How does a protein get a grip on a surface that is mostly polar? The site in this study, on an ArsR/SmtB family transcription factor from Oceanospirillales, mixed acidic side chains, arginines and glutamines with loop backbone and a few hydrophobic spots. Polar groups like these are already well served by water, so a binder has to offer something better. Our binder was a nanobody of 125 residues.

The target sequence: MTENQLQSDTPTFGTEAARLFRCLGDSTRLSLMLLIQEQGELCVCELTEALQLSQPKISRHLAQLRQCGLVEDRRQGQWVFYRLPDSLPGWMGRVLAATAAGQARMIEPAIQRLEVMQNRPERCC

The starting nanobody: QVQLVESGGGSVQAGGSLRLSCAASGSTSIIKTYGWFRQAPGKEREGVAALNVLTGATYYANSVKGRFTVSLDNAKNTVYLQMNSLKPEDTALYYCAASEDRGLRRFLKGNVDYWGQGTQVTVSA

This is the structural model for those sequences.
């Protein structure tokens, strides 16, 4: 995104916030963020089960979130888990927390599907 | 190793308020979730409130939602439970708890790595 990084013309703090909100401005990506926040980390198979969407669609949205800096992956064996980065700006964390509190119903069916899901990957050694 | 020490328990009349404190010490950087459990005489220990350290997101048992607030002061490594509009059925031994896992619902279901010794709360009619 070199063309979008013309430093002399764009205020850094305003551009970063707008970019992050644009990334969250999709119902699927917002649902992914809220689920990952609530669950700690999730793999693609869990997210496809939770949201009842195809794996390619989930993977495309995760790639967009990763490019925005809103998720990172963690590898353990053959599994890839997506989680919030430890470097997440504190203000963005508060936005996600407030959204979760105000929009809990948005992800409730997805959480219920996860709670009964079989064959979820093991997270510890 | 993480140590959790509760304080602030006591006796109060119904409708009153108390604030519990939990000082965390040791390897606290590994903690991803803090929260509170309680155990009334003759009952199973139950989850009360959980807080995600990264984002500040919270999750509460239905019996306390709207009355209790969990919070974290990262600078002091201290977790609080503000208890308002107390009822006799809130009488219990309250435990501070912590987990290396970020899952809030799993936490309230007992996914806990470290426990405090407990502090008594008694609410009289």
């Amino acid at each position: 995104m070199t063309e979008n990084q013309l430093q002399s013309d764009t205020p850094t703090f305003g551009t970063e916030a707008a970019r992050l909100f644009r990334c969250l401005g999709d119902s699927t990506r917002l649902s992914l963020m809220l689920l990952i926040q609530e669950q700690g980390e999730l793999c693609v198979c869990e997210l496809t089960e939770a949201l009842q969407l195809s794996q390619p669609k989930i993977s495309r949205h995760l790639a967009q979130l990763r490019q925005c800096g809103l998720v990172e992956d963690r590898r353990q064996g053959q599994w890839v888990f997506y989680r919030l980065p430890d470097s997440l700006p504190g203000w963005m964390g508060r936005v996600l927390a407030a959204t979760a509190a105000g929009q809990a119903r948005m992800i409730e069916p997805a959480i219920q599907r996860l709670e009964v899901m079989q064959n979820r990957p093991e997270r510890c050694c | 190793q993480v140590q959790l020490v509760e304080s602030g328990g006591g006796s109060v009349q119904a409708g009153g308020s108390l604030r519990l404190s939990c000082a965390a010490s040791g390897s606290t950087s590994i903690i991803k979730t803090y929260g509170w459990f309680r155990q009334a005489p003759g009952k199973e220990r139950e989850g009360v409130a959980a807080l995600n350290v990264l984002t500040g997101a919270t999750y509460y048992a239905n019996s306390v939602k709207g009355r209790f607030t969990v919070s974290l002061d990262n600078a002091k490594n201290t977790v609080y439970l503000q208890m308002n509009s107390l009822k006799p059925e809130d009488t219990a031994l309250y435990y501070c708890a912590a987990s290396e896992d970020r899952g809030l619902r799993r936490f309230l279901k007992g996914n806990v790595d470290y426990w405090g010794q407990g502090t008594q709360v008694t609410v009289s009619a």

Every structure and outcome here was computed from a model of the interface, and none was measured. Numbering runs sequentially along each chain, without an antibody scheme.

At the start, the binder's CDR2 laid L54 against the target's L84 and D86, and set T55 and A57 beside its Q37. From CDR3, R102 reached the target's L84 and D86, L104 met its E38, R105 paired with its glutamates, and R106 bonded to its Q39. Each candidate was built on the best design so far, which I'll call the reference.

## Candidate 1

Under R102Y+L104I, the predicted interface became far weaker. In the reference, R102 had formed a salt bridge with the target's D86 and a hydrogen bond to its L84 backbone, while L104 bonded backbone to backbone with its E38. The candidate could not be placed reliably, so we have no new contacts to read. Tyrosine's lack of charge is one plausible cause.

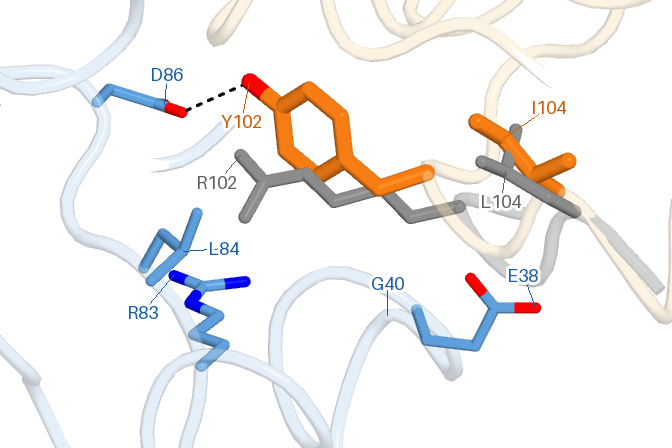
R102Y+L104I near the target's E38, L84 and D86, with old side chains in gray, new ones in orange and target residues in blue. Here and below, any dashes link polar atoms that lie close in one sampled model; the text follows the consensus of the predictions, so the two can differ.

## Candidate 2

When the binder took on N52L+L54I, its predicted engagement was enhanced. Position 52 only grazed the target's Q37, before and after. I54 kept the contact with its L84 but gave up D86, and the binder's R102 settled against the target's R83, despite their like charges. These shifts don't clearly explain the gain, and the pair became the reference.

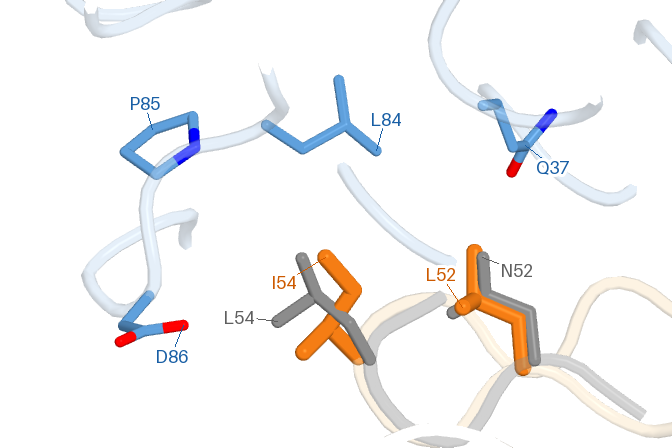
N52L+L54I with the target's Q37, L84, P85 and D86.

## Candidate 3

With R102A+G103R, the binder was predicted to rank far below the reference. Alanine lost the bonds to the target's L84 and D86 and merely brushed its G40. The new R103 leaned on the target's Q39, but L104 lost its backbone bond to E38 and R105 left I111. An arginine one position along apparently could not do the same job.

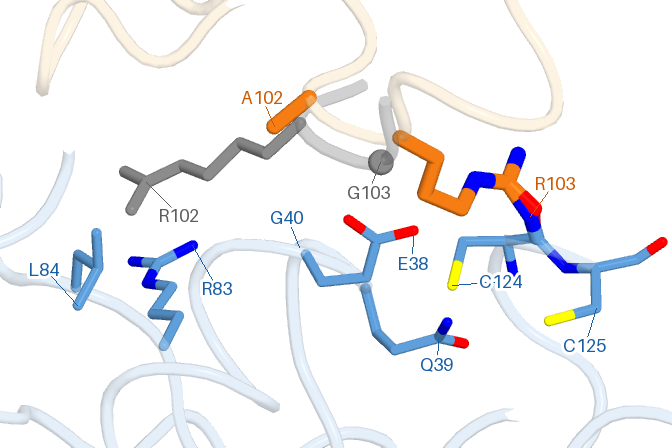
R102A+G103R beside the target's E38, Q39, G40, R83 and L84.

## Candidate 4

After R102K+L104I, the binder was predicted to bind more loosely. Lysine kept the bonds to the target's D86 and L84, but no longer rested against G40 and R83. I104 touched the target's E38 without the backbone bond, and R105 lost its contact with I111. Candidate 1 shared L104I and fared much worse, which suggests that positive charge at 102 helps.

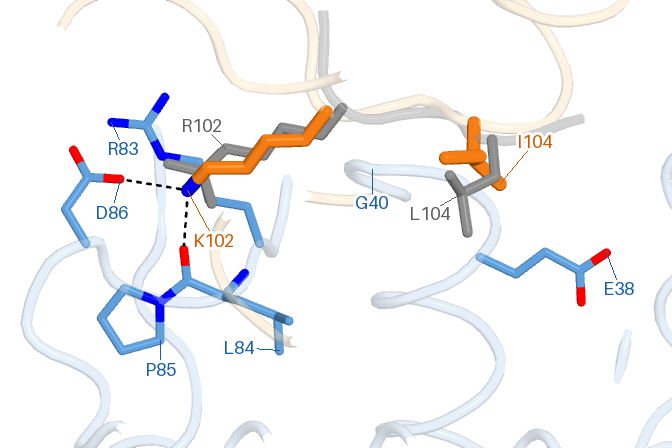
R102K+L104I with the target's E38, G40, R83, L84 and D86.

## Candidate 5

Following D101S+R102Y, the modelled binding was much weaker. Position 101 had no lasting contact in either form. Y102 lay against the target's G40 and hydrogen-bonded to D86, but the salt bridge and the L84 bond were gone. A new contact between the binder's Y59 and the target's E38 did not compensate. A neutral donor seemed a poor stand-in for arginine.

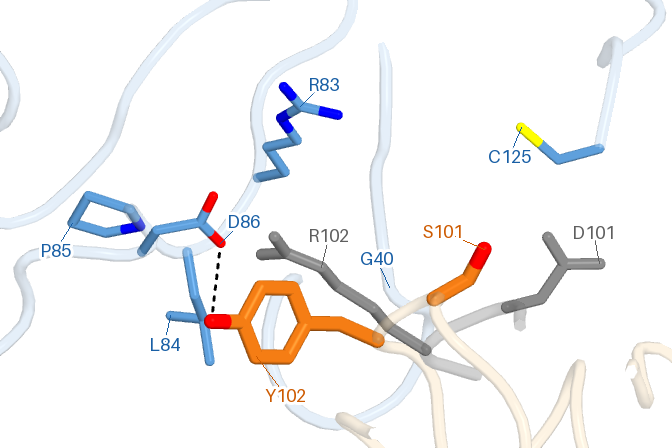
D101S+R102Y near the target's G40, R83, L84 and D86.

## Candidate 6

The A57L+L104S variant, set against the reference, was a weaker binder in the prediction. L57 met the target's Q37 and A97, just as alanine had, so its bulk found no new partner. S104 lost the backbone bond and only skimmed the target's E38. Serine can make that bond too, so perhaps leucine had helped hold the loop in position.

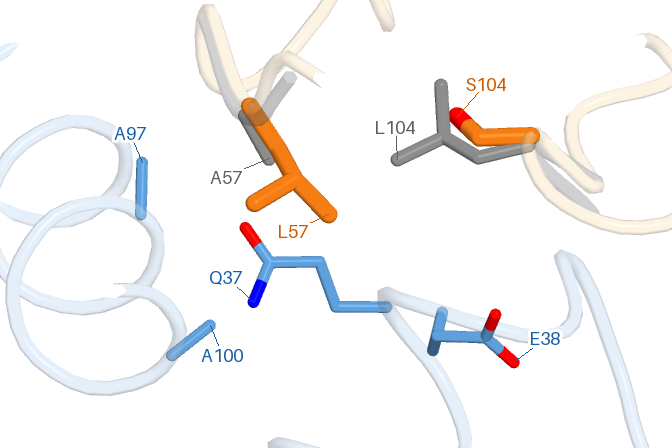
A57L+L104S with the target's Q37, E38 and A97.

## Candidate 7

Under R102K+G103E, the computed interface weakened sharply. No dependable binding arrangement emerged to replace R102's hold on the target's L84 and D86. Lysine had kept that hold in candidate 4, so suspicion falls on the glutamate, which would put a negative charge where glycine had sat near the target's E38. That remains an inference.

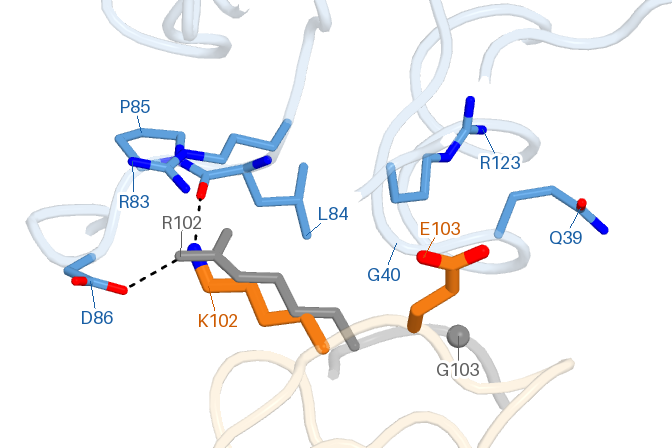
R102K+G103E near the target's Q39, G40, L84 and D86.

## Candidate 8

Once the binder carried I54L+T55F, its predicted engagement was severely impaired, and its position on the target became uncertain. I54 had touched the target's L84, while T55 had hydrogen-bonded to Q37 and nestled against G93. Leucine at 54 was already present in the starting design, so the likelier problem was phenylalanine, which is bulky and has no hydroxyl.

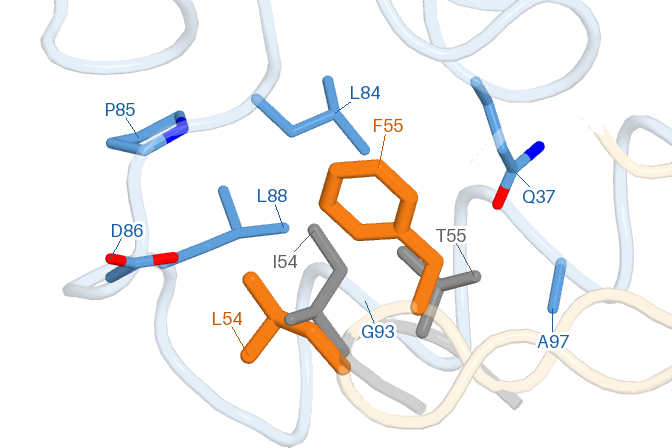
I54L+T55F laid onto the earlier design's pose, with the target's Q37, L84, D86 and G93.

## Candidate 9

With A57L+R106W, the binder was predicted to rank well beneath the reference. L57 again kept alanine's partners, the target's Q37 and A97. R106 had bonded to the target's Q39 backbone, whereas tryptophan made only glancing contact with Q39 and R120. Removing a positive charge near the target's R120 and R123 might have helped, but any relief seemed to be outweighed.

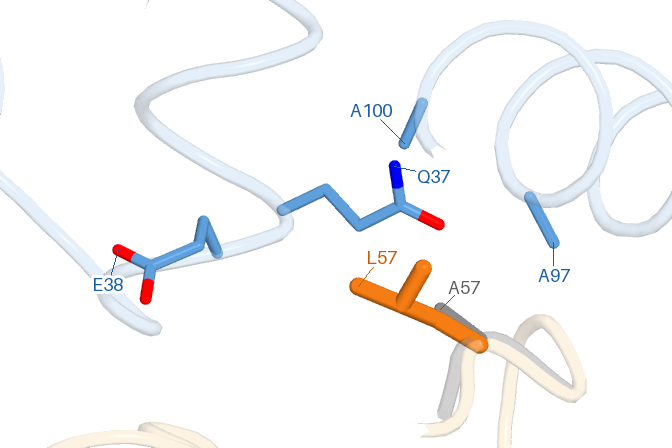
A57L beside the target's Q37, E38, A97 and A100.

## Candidate 10

After R102E+R105K, binding was expected to be far looser, and the model offered no trustworthy complex. Glutamate reversed the charge facing the target's D86. Lysine kept the charge at 105, where arginine had bridged to the target's E38 and E115 and touched I111. Repulsion from D86 is a natural reading, though the substitutions can't be separated.

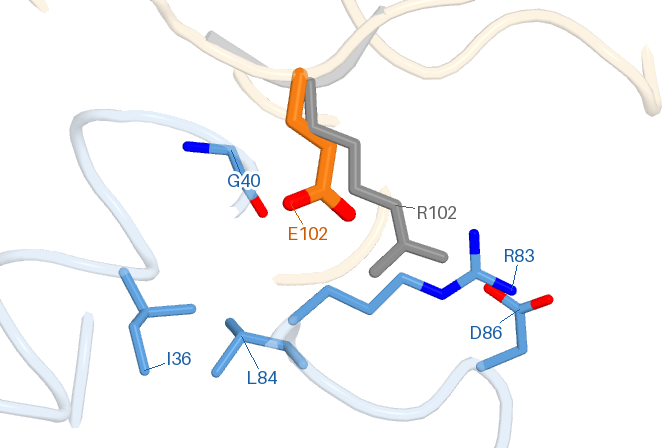
R102E laid onto the earlier design's pose, with the target's G40, R83, L84 and D86.

## Candidate 11

Following I54T+L104Y, the binder was predicted to hold the target much more weakly. Threonine offered less hydrophobic surface to the target's L84, and tyrosine put a large ring where leucine had bonded through its backbone to E38. Either could have hurt, and with the docking unresolved, the contacts can't tell us which.

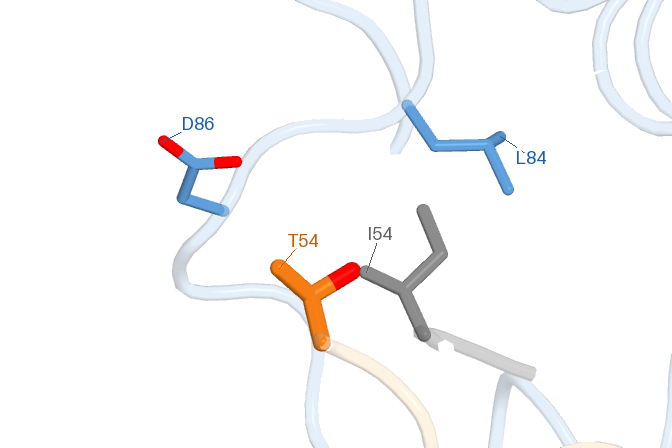
I54T next to the target's L84 and D86.

## Candidate 12

The R105K+R106I variant came out as a far weaker predicted binder than the reference. K105 kept the salt bridge to the target's E115 but lost E38 and I111, and the binder's K109 lost a bridge to E115. Isoleucine could not repeat R106's hydrogen bond to the target's Q39. Arginine's broad guanidinium group probably reached partners that these replacements could not.

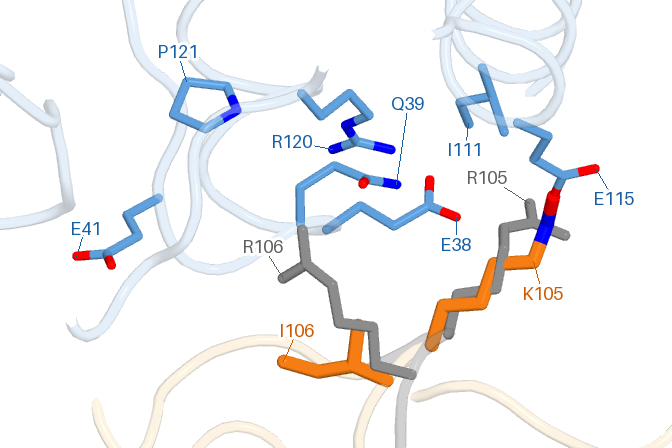
R105K+R106I with the target's E38, Q39, I111, E115 and R120.

## Candidate 13

Under E100K+G103N, the modelled interface became stronger. Glycine had only skirted the target's E38, Q39 and G40, but asparagine lay against Q39 and hydrogen-bonded to its backbone. The binder's L52 closed in on the target's Q37, while R102 stopped leaning on R83. The new bond is an appealing explanation, although K100, with no steady contact, may have helped through its charge. Both substitutions entered the reference.

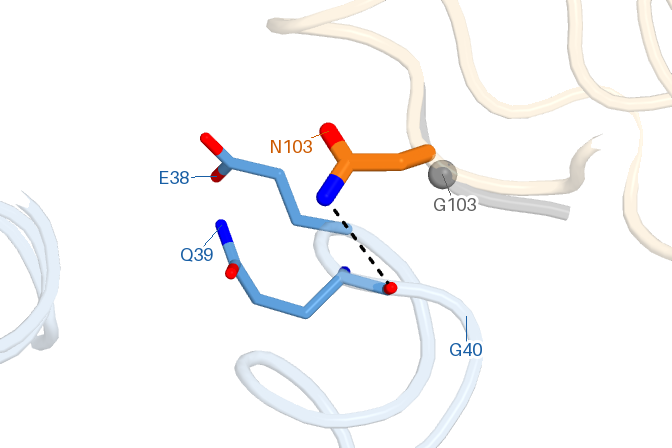
G103N beside the target's E38, Q39 and G40.

## Candidate 14

When the binder took on I54S+N103T, its computed engagement was badly impaired, with no convincing fit to the target. Serine removed the hydrophobic side chain that had met the target's L84. Threonine, shorter than asparagine and branched, may have been unable to reach its Q39 backbone.

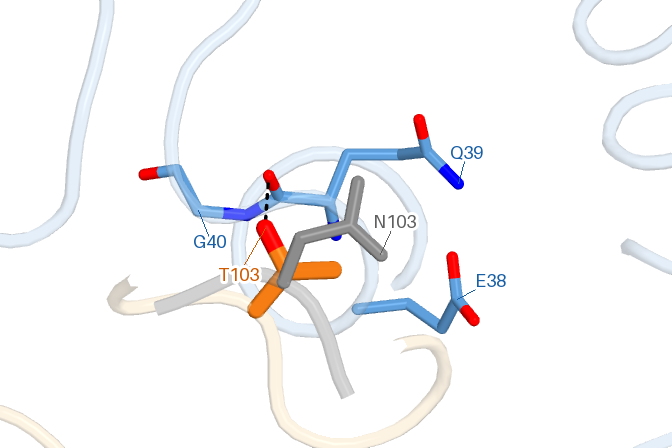
N103T near the target's E38, Q39 and G40.

## Candidate 15

With A57G+R102I, the binder fell far behind the reference in the predictions, and its placement was unreliable. Glycine removed the methyl group that had met the target's Q37 and A97. Isoleucine's side chain could offer neither a charge to the target's D86 nor a hydrogen bond to L84, which fits the earlier losses at 102.

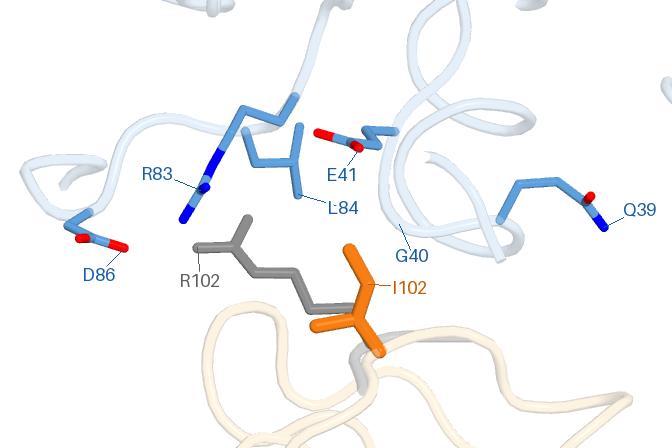
R102I laid onto the earlier design's pose, with the target's G40, R83, L84 and D86.

## Candidate 16

After I54L+D113N, the binder was predicted to bind more tightly. The restored leucine touched the target's D86 as well as L84. Position 113 had no steady contact before or after, though dropping a negative charge might suit this acidic site. Notice that the opposite swap at 54 was part of candidate 2's gain, so we can't simply credit leucine. This pair was carried forward as the reference.

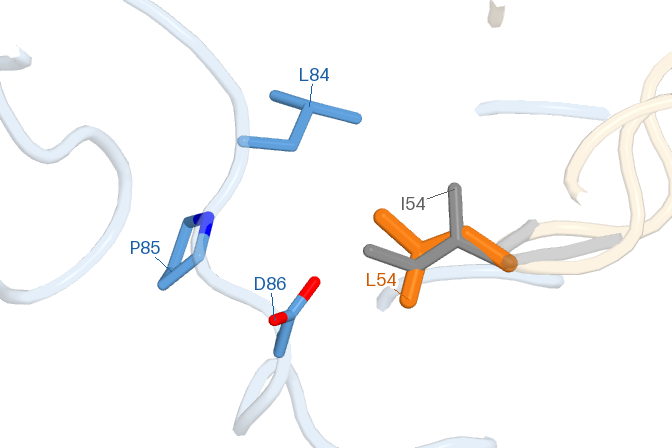
I54L with the target's L84, P85 and D86.

## Candidate 17

Following L54P+A57V, predicted binding was much weaker, and no credible pose was found. Proline replaced the leucine lying against the target's L84 and D86, and may have distorted CDR2. Valine added a branched side chain where alanine had met the target's Q37 and A97. Their separate effects remain unknown.

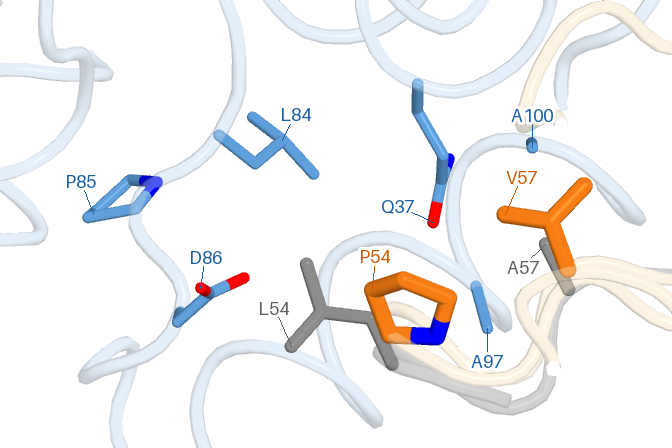
L54P+A57V laid onto the earlier design's pose, with the target's Q37, L84, D86 and A97.

## Candidate 18

The G56L+N103Q variant, set against the reference, was a roughly equivalent binder in the model. Glycine had grazed the target's A97, and L56 now rested on its R94. The longer Q103 lost the bond to the target's Q39. Meanwhile R102 exchanged packing against the target's G40 for a backbone bond to it, and R105's backbone bonded to E38. Gains and losses seemed to cancel, and the reference stood.

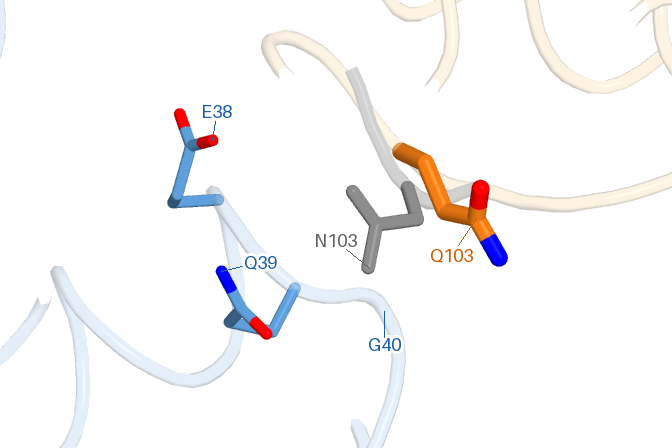
N103Q beside the target's E38, Q39 and G40.

## What the target asks for

The best design was candidate 16, which differed from the start by N52L+E100K+G103N+D113N. It was predicted to bind far better than the starting nanobody, with a confidently modelled interface.

Its sequence: QVQLVESGGGSVQAGGSLRLSCAASGSTSIIKTYGWFRQAPGKEREGVAALLVLTGATYYANSVKGRFTVSLDNAKNTVYLQMNSLKPEDTALYYCAASKDRNLRRFLKGNVNYWGQGTQVTVSA

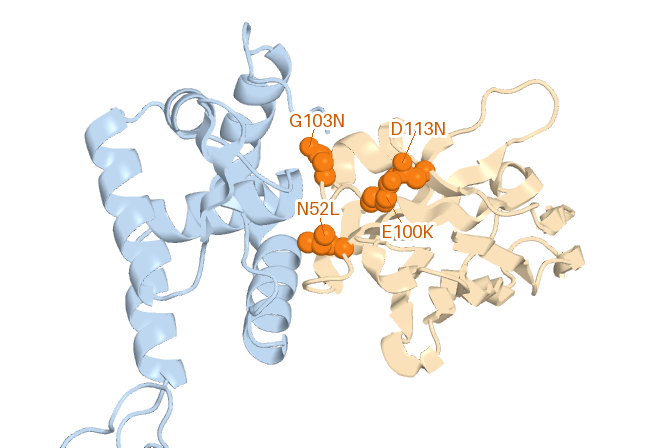
The whole final complex, with the target in pale blue, the binder in pale orange and side chains that differ from the start as orange spheres.

Because substitutions came in pairs, the lessons for single positions are inferences. In CDR3, the predictions favored arginine at 102, bonding to the target's D86 and L84 backbone, and arginine at 105, which ended up against I111 and paired with E38 and E108. Between them, they favored asparagine at 103 for the target's Q39 backbone, though glutamine was tolerated alongside G56L, and leucine at 104, its backbone bonded to E38. R106 was not among the final design's main contacts, but both candidates that replaced it fared badly.

In CDR2, they favored leucine at 52 against the target's Q37, leucine or isoleucine at 54 against L84, threonine at 55 to bond with Q37, and a compact alanine at 57 beside A97.

What the predictions disfavored was giving up the CDR3 arginines, even for lysine, placing acids at 102 or 103, putting polar residues or proline at 54, and introducing large rings at 55, 104 or 106. In these models, the target preferred well-placed positive charges and hydrogen bonds to its backbone, supported by modest hydrophobic contacts.